# Mutating a minibinder against RsfS

Our target is the bacterial ribosomal silencing factor RsfS.

Target sequence: MKTNELVEACGRLADDKKAVDVVIMDLNGLTDIADYFVIASGTGERHVRTIADGIREGMKQEGTLPFAVEGYDEGRWIILDYQNVIVHVFLESLRELYDLESLWIEAKRHRVTKENKDIEVGNE

Starting minibinder: MLRFFLRLAQSLAPEYVGVRYSEDGRFLEFETADGRVLRVPLDPEGRPATRDIKRYVEEAREEAAQ

Predicted complex (target, then binder):
């Protein structure tokens, strides 16, 4: 699976599980940790795990498994390491405390929003 | 989390080969293959800010390069 397809799928899958504030950071040229971070929040520990589960199951259906998973049991900061793409799912109250996003201020950012789902003209 | 913290440190200074919490829970300890240890303080709840990891690694690297 190409890296761009992987990052877009992770962002979509997070949004499908109602993740809050889903952001894709483009790290190309800034660090060798990954090409992209996908960063999202859940409103509680169970929601954080549900978001991570949604991403893992959706990616598994496409034949892609994470290289590593960290933090799942606590549900406060879950990391899904897909090598070129690393997904970070935070408990909403802890996202700013860890402040991962400020490490690369120069990174291009793409917000995944519900605006993408409004394109078919809602008839209510 | 230790795996990700090690990768963050290695992205700045590849000589680090291990990471652990200190026995008293007050530090995150990064170790080089030759046995040097960099200690990064944890907050009162035992969680490092990622900017502290970056800052301490960068400062240690600068001292070694002089």
């Amino acid at each position: 699976m190409k890296t761009n397809e992987l990052v877009e799928a992770c962002g979509r899958l997070a949004d499908d599980k109602k993740a809050v504030d889903v952001v894709i950071m483009d790290l190309n040229g800034l660090t060798d940790i990954a090409d992209y971070f996908v960063i999202a929040s859940g409103t509680g520990e169970r929601h954080v795990r549900t978001i991570a589960d949604g991403i893992r199951e959706g990616m598994k259906q496409e034949g892609t498994l994470p290289f590593a998973v960290e933090g799942y049991d606590e549900g406060r900061w879950i990391i899904l390491d897909y090598q070129n793409v690393i997904v970070h799912v935070f408990l909403e109250s802890l996202r700013e405390l860890y402040d991962l996003e400020s490490l690369w201020i120069e990174a291009k950012r793409h917000r995944v929003t519900k605006e993408n789902k409004d394109i078919e003209v809602g008839n209510e | 989390m230790l795996r990700f913290f090690l990768r963050l440190a290695q992205s700045l200074a590849p000589e680090y080969v291990g990471v652990r919490y200190s026995e008293d829970g007050r530090f995150l300890e990064f170790e080089t293959a030759d046995g040097r240890v960099l200690r990064v303080p944890l907050d009162p709840e035992g969680r490092p800010a990622t900017r502290d990891i970056k800052r301490y690694v960068e400062e240690a690297r600068e001292e070694a390069a002089q």

Nothing here rests on measurement: every structure and every effect on binding is a prediction.

## R7P and L8V

We begin with R7P and L8V in the binder, and the predicted effect is strongly unfavorable for binding. In the starting design, R7 forms a salt bridge with target D81 and a hydrogen bond to the backbone of target I33, while L8 rests on target L103 and W104. The mutant cannot be placed reliably. Proline cannot make arginine's bonds and may distort the first helix, though the shorter valine could also contribute.

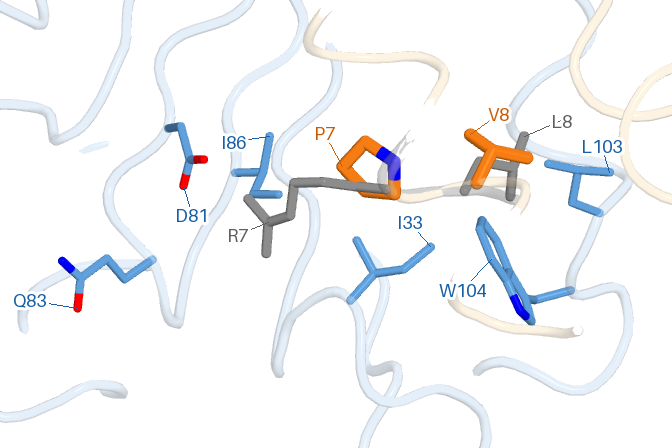
R7P and L8V overlaid on the earlier pose, with old side chains gray, new ones orange, and target residues including I33, D81, L103 and W104 blue. Each close-up shows one of several predicted models, with close polar atoms joined by dashes; some don't hold up in repeat predictions, and the text doesn't count them.

## F5Y and R47I

Now look at F5Y with R47I. The predicted call: essentially no change in binding. Tyrosine keeps phenylalanine's contact with target W77, and isoleucine keeps arginine's with target Y98, so both positions hold on to their partners.

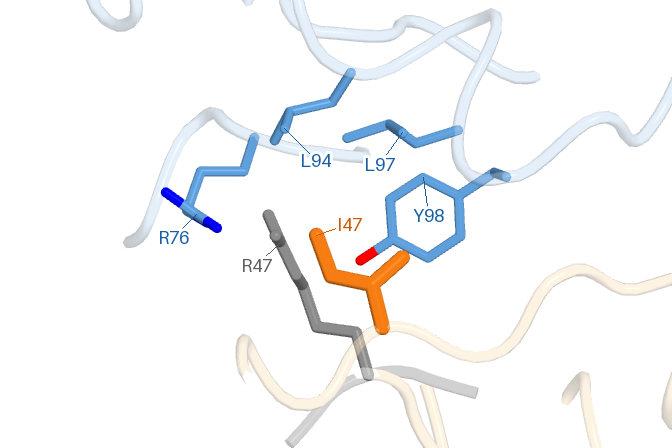
R47I beside target R76, L94, L97 and Y98.

## R3M and R51Y

The R3M, R51Y mutant is predicted to reduce affinity. Two salt bridges disappear, from binder R3 to target D81 and from binder R51 to target D99. Methionine stays with target E70 but leaves F67 and A68, and tyrosine only grazes target L103. The lost charge pairing is a plausible cause.

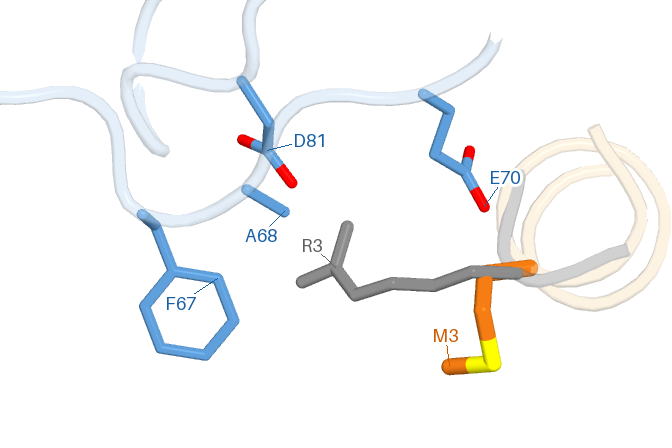
R3M beside target F67, A68, E70 and D81.

## F4W and L8F

If the binder takes on F4W and L8F, we expect its engagement to be preserved. F4 sits in a largely hydrophobic pocket formed by target F37, W77, I79, H88 and L100. Tryptophan keeps most of these, trading L100 for I33 and I86, while F8 adds target I33. There seems to be room for larger rings, with no net reward.

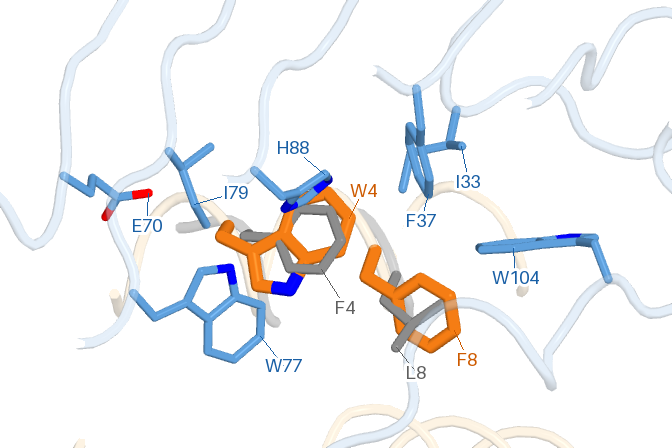
F4W and L8F among target I33, F37, W77, I79, H88 and W104.

## R7I and S11Y

Next, R7I with S11Y: the computed effect is very unfavorable, and no dependable complex emerges. Isoleucine cannot reproduce arginine's bonds to target D81 and I33, and tyrosine may crowd the spot where the small serine meets I33.

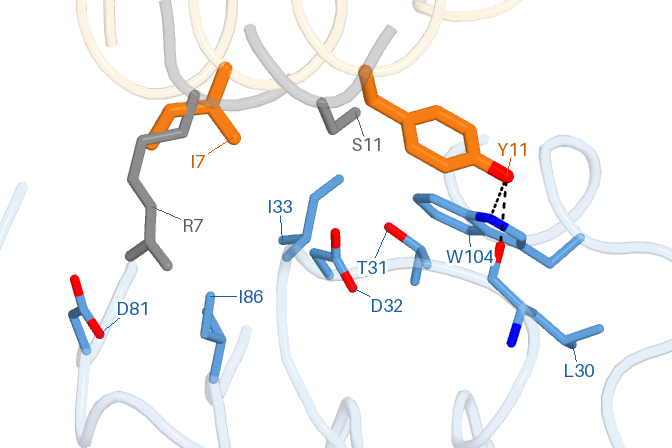
R7I and S11Y near target T31, D32, I33 and D81.

## F4V and T50V

Consider F4V with T50V. The prediction: much weaker binding, with no trustworthy placement on the target. Valine is probably too short for the F4 pocket. In the second helix, it also lacks the hydroxyl with which T50 bonds to the backbone of target Y98.

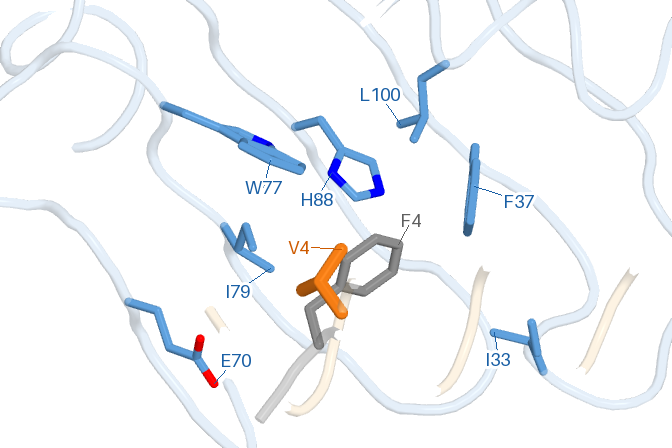
F4V among target F37, W77, I79, H88 and L100.

## F4S and K54M

The F4S, K54M mutant sharply reduces predicted affinity, and its position on the target is uncertain. A small polar serine would leave the hydrophobic pocket unfilled. Methionine, meanwhile, cannot make lysine's hydrogen bond to the backbone of target L103.

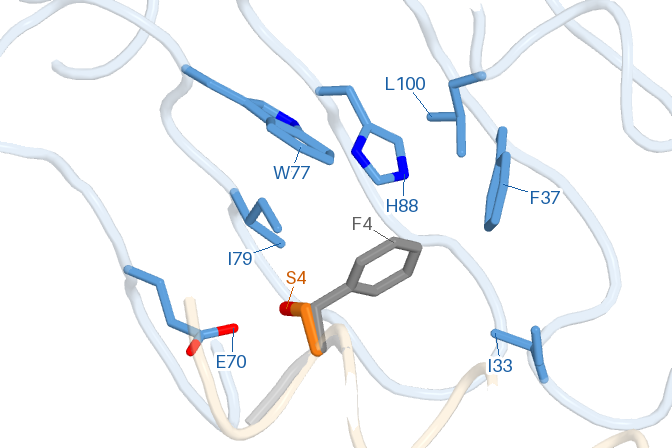
F4S overlaid on the earlier pose, with target F37, W77, I79, H88 and L100.

## M1L and F4G

Give the binder M1L and F4G, and its engagement is expected to be severely impaired. Without a reliable complex, we cannot tell whether leucine keeps methionine's contacts with target W77 and I79. Glycine offers the pocket no side chain at all, making it the likelier culprit.

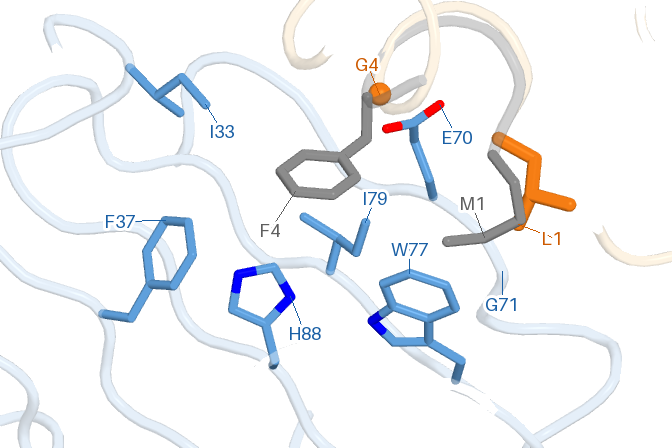
M1L and F4G overlaid on the earlier pose, with target F37, E70, W77 and I79.

## M1P and A49S

For M1P with A49S, the predicted effect is strongly favorable. Proline keeps methionine's contacts with target W77 and I79 and also lies against E70, whose hydrogen bond to the binder backbone moves from residue 1 to L2. Binder F4 and R7 gain packing with target I33.

Proline may help organize the start of the first helix. A49 only brushes target L97 and Y98, and S49 makes no lasting contact, but we cannot separate the two contributions. Both mutations go forward in the new running best.

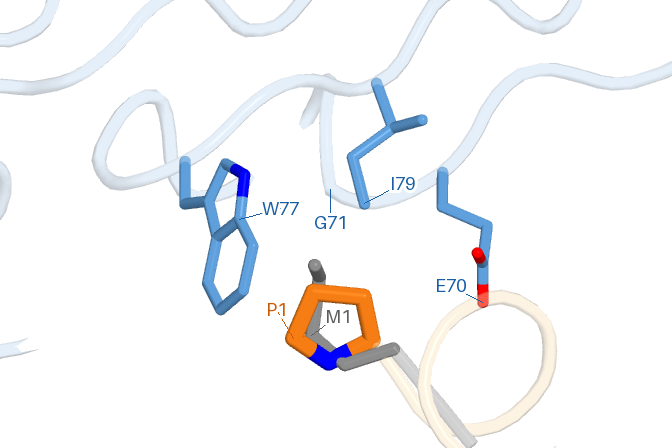
M1P beside target E70, G71, W77 and I79.

## F4I and R47E

On that background, take F4I with R47E. The predicted call: far weaker binding, with no convincing bound arrangement. Isoleucine is hydrophobic, but probably cannot fill the pocket as a ring does. Glutamate also reverses the charge of a loop residue that touches target L97.

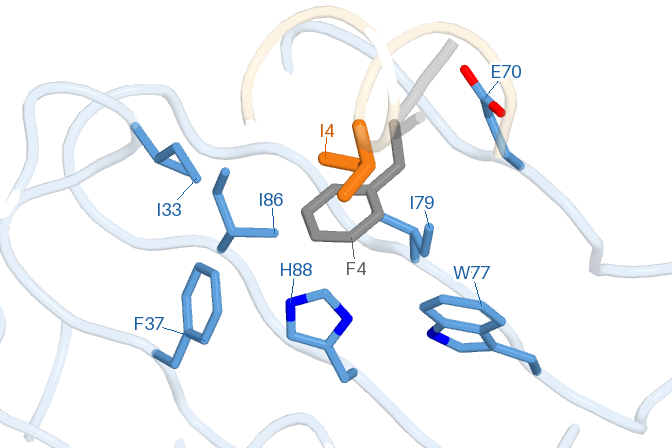
F4I among target I33, F37, W77, I79 and H88.

## F5L and K54R

The F5L, K54R mutant lowers modelled affinity. Leucine still touches target W77, and arginine keeps the bond to the backbone of target L103 while adding packing there. The cost may lie elsewhere: binder L2 loses its bond to target E70, and binder F4 and R7 stop packing against target I33.

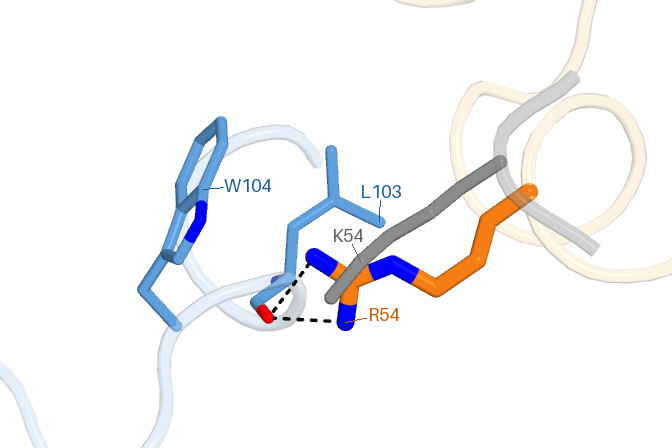
K54R beside target L103 and W104.

## R47I and P48V

With R47I and P48V in its loop, the binder's engagement is predicted to be enhanced. Where R47 touches target L97, isoleucine covers both L97 and Y98, a patch suited to a nonpolar side chain. Position 48 stays at the fringe, but binder T50 gains hydrogen bonds to the backbone of target Y98 and D99.

Perhaps the whole loop settles better. Remember that R47I is neutral alongside F5Y, so we cannot credit it alone. This mutant becomes the running best.

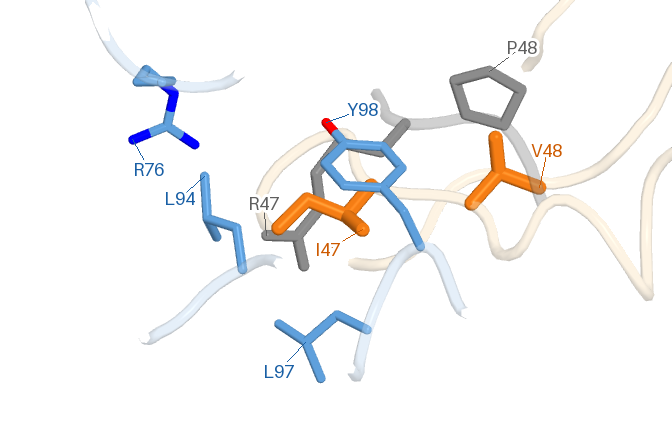
R47I and P48V beside target R76, L94, L97 and Y98.

## L2Y and T50V

Now L2Y with T50V: the computed effect is heavily unfavorable. Valine keeps the backbone-to-backbone bond with target Y98 but loses threonine's side-chain bonds to Y98 and D99. Position 2 loses its bond to target E70, and binder R3 lets go of target F67, A68 and D81. Both helices give up contacts, so either mutation could be responsible.

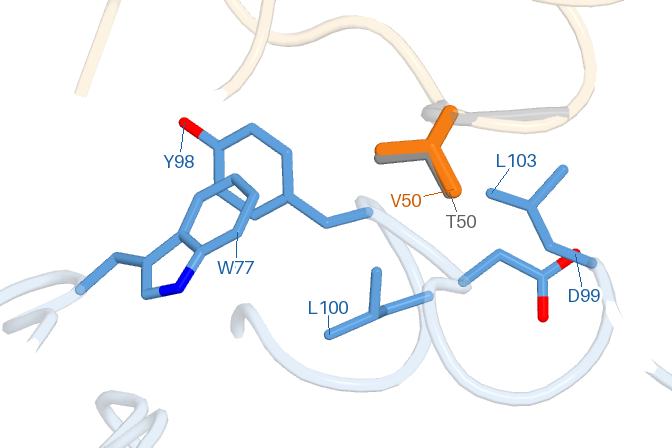
T50V beside target W77, Y98, D99, L100 and L103.

## P1N and T50W

Turn to P1N with T50W. The prediction: greatly reduced binding. Tryptophan adds packing with target W77, Y98 and L100, but sacrifices threonine's hydroxyl bonds. Asparagine bonds to target E70 and W77, while binder L2 and R3 lose their backbone bonds to E70. The new contacts apparently cannot replace the old ones.

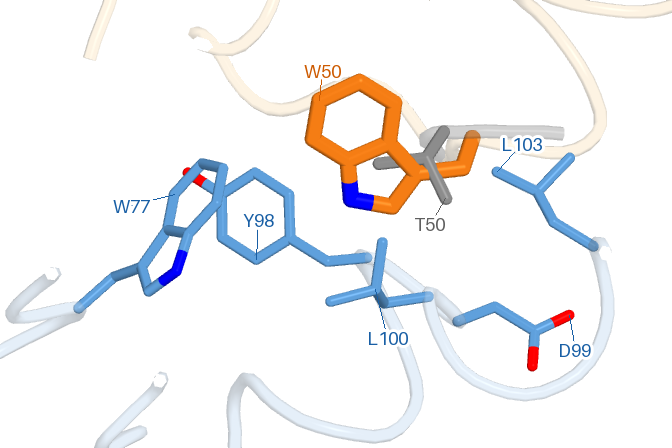
T50W beside target W77, Y98, D99, L100 and L103.

## S11D and R51I

The S11D, R51I mutant is predicted to be affinity-neutral. Aspartate stays against target I33 and adds a hydrogen bond to target T31. Isoleucine exchanges the salt bridge with target D99 for packing against S102 and L103. Gains and losses may cancel, and the running best stands.

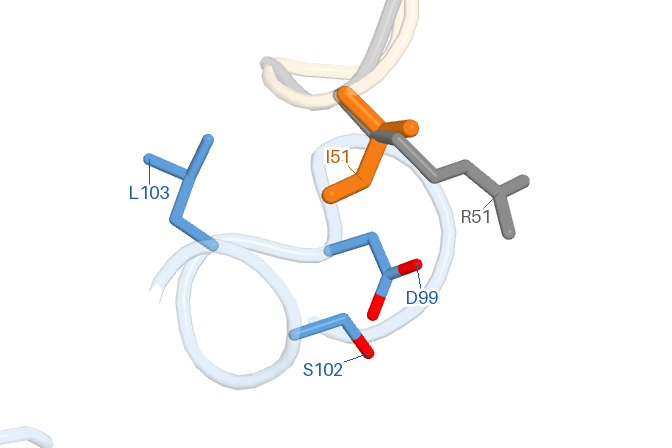
R51I beside target D99, S102 and L103.

## I47E and V48Y

If the binder takes on I47E and V48Y, we expect badly impaired engagement. Glutamate holds target L97 but loses Y98, which the new tyrosine picks up, and binder L2 loses its bond to target E70. A negative charge may suit this nonpolar patch poorly, although tyrosine could also disturb the loop.

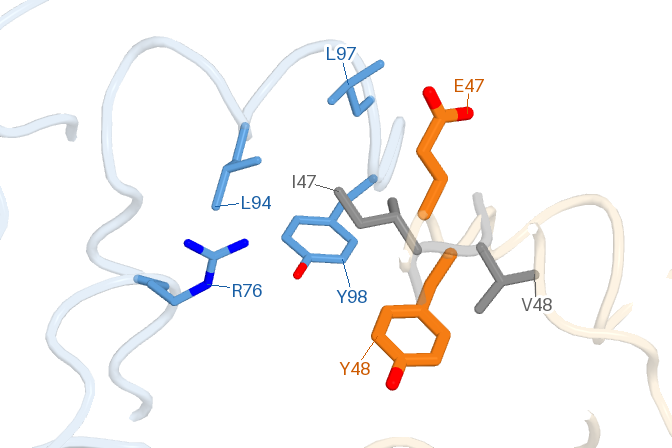
I47E and V48Y beside target R76, L94, L97 and Y98.

## I47M and R51K

For I47M with R51K, the predicted effect is unfavorable. Methionine keeps target L97 and Y98 and even reaches L94, while lysine preserves the salt bridge to target D99. Here the contacts do not explain the result.

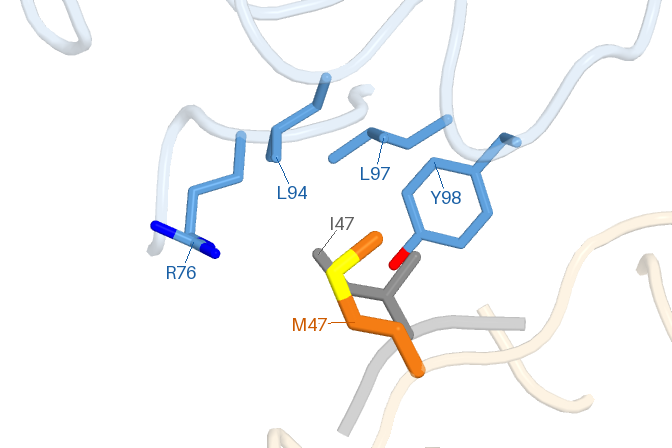
I47M beside target R76, L94, L97 and Y98.

## P1M and I47R

Look at P1M with I47R, which restores two starting residues. The predicted call: reduced binding. Methionine still meets target E70, W77 and I79, and arginine still meets target L97 and Y98. With so little difference in contacts, the greater flexibility of these residues is one possible explanation.

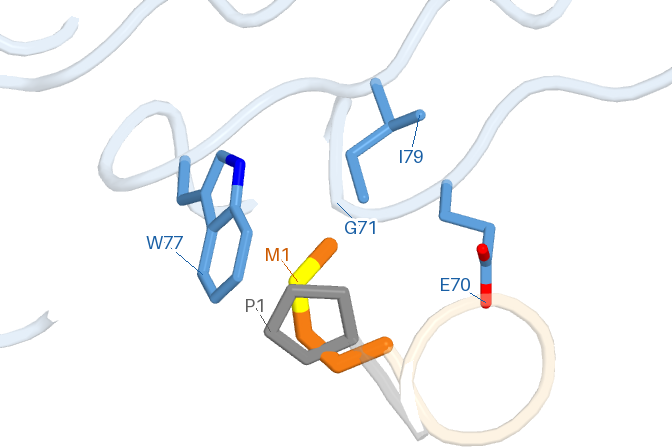
P1M beside target E70, G71, W77 and I79.

## M1P, R47I, P48V and A49S together

The best design overall carries these four mutations and is predicted to bind far better than the starting design.

Final sequence: PLRFFLRLAQSLAPEYVGVRYSEDGRFLEFETADGRVLRVPLDPEGIVSTRDIKRYVEEAREEAAQ

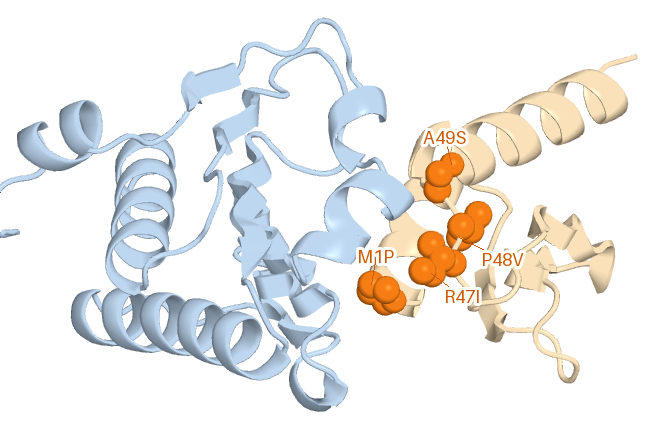
The final complex, with the target pale blue, the binder pale orange, and side chains that differ from the start as orange spheres.

So what does RsfS want from a binder? In the first helix, the predictions favor a large aromatic at position 4, phenylalanine or possibly tryptophan, against target F37, W77, I79 and H88. They favor arginines at 3 and 7 to pair with target D81, and proline at 1, with the neighboring backbone bonding to target E70.

Further along, they favor isoleucine at 47 over target L97 and Y98, in the company of binder V48 and S49, and threonine at 50 to bond with the target backbone. Arginine at 51 pairs with target D99, though it appears replaceable alongside S11D.

Since the mutations come in pairs, individual preferences remain inferences. With that caution, the predictions argue against small or aliphatic residues at 4, removing the arginines at 3 and 7, placing glutamate at 47, and giving up the hydroxyl at 50.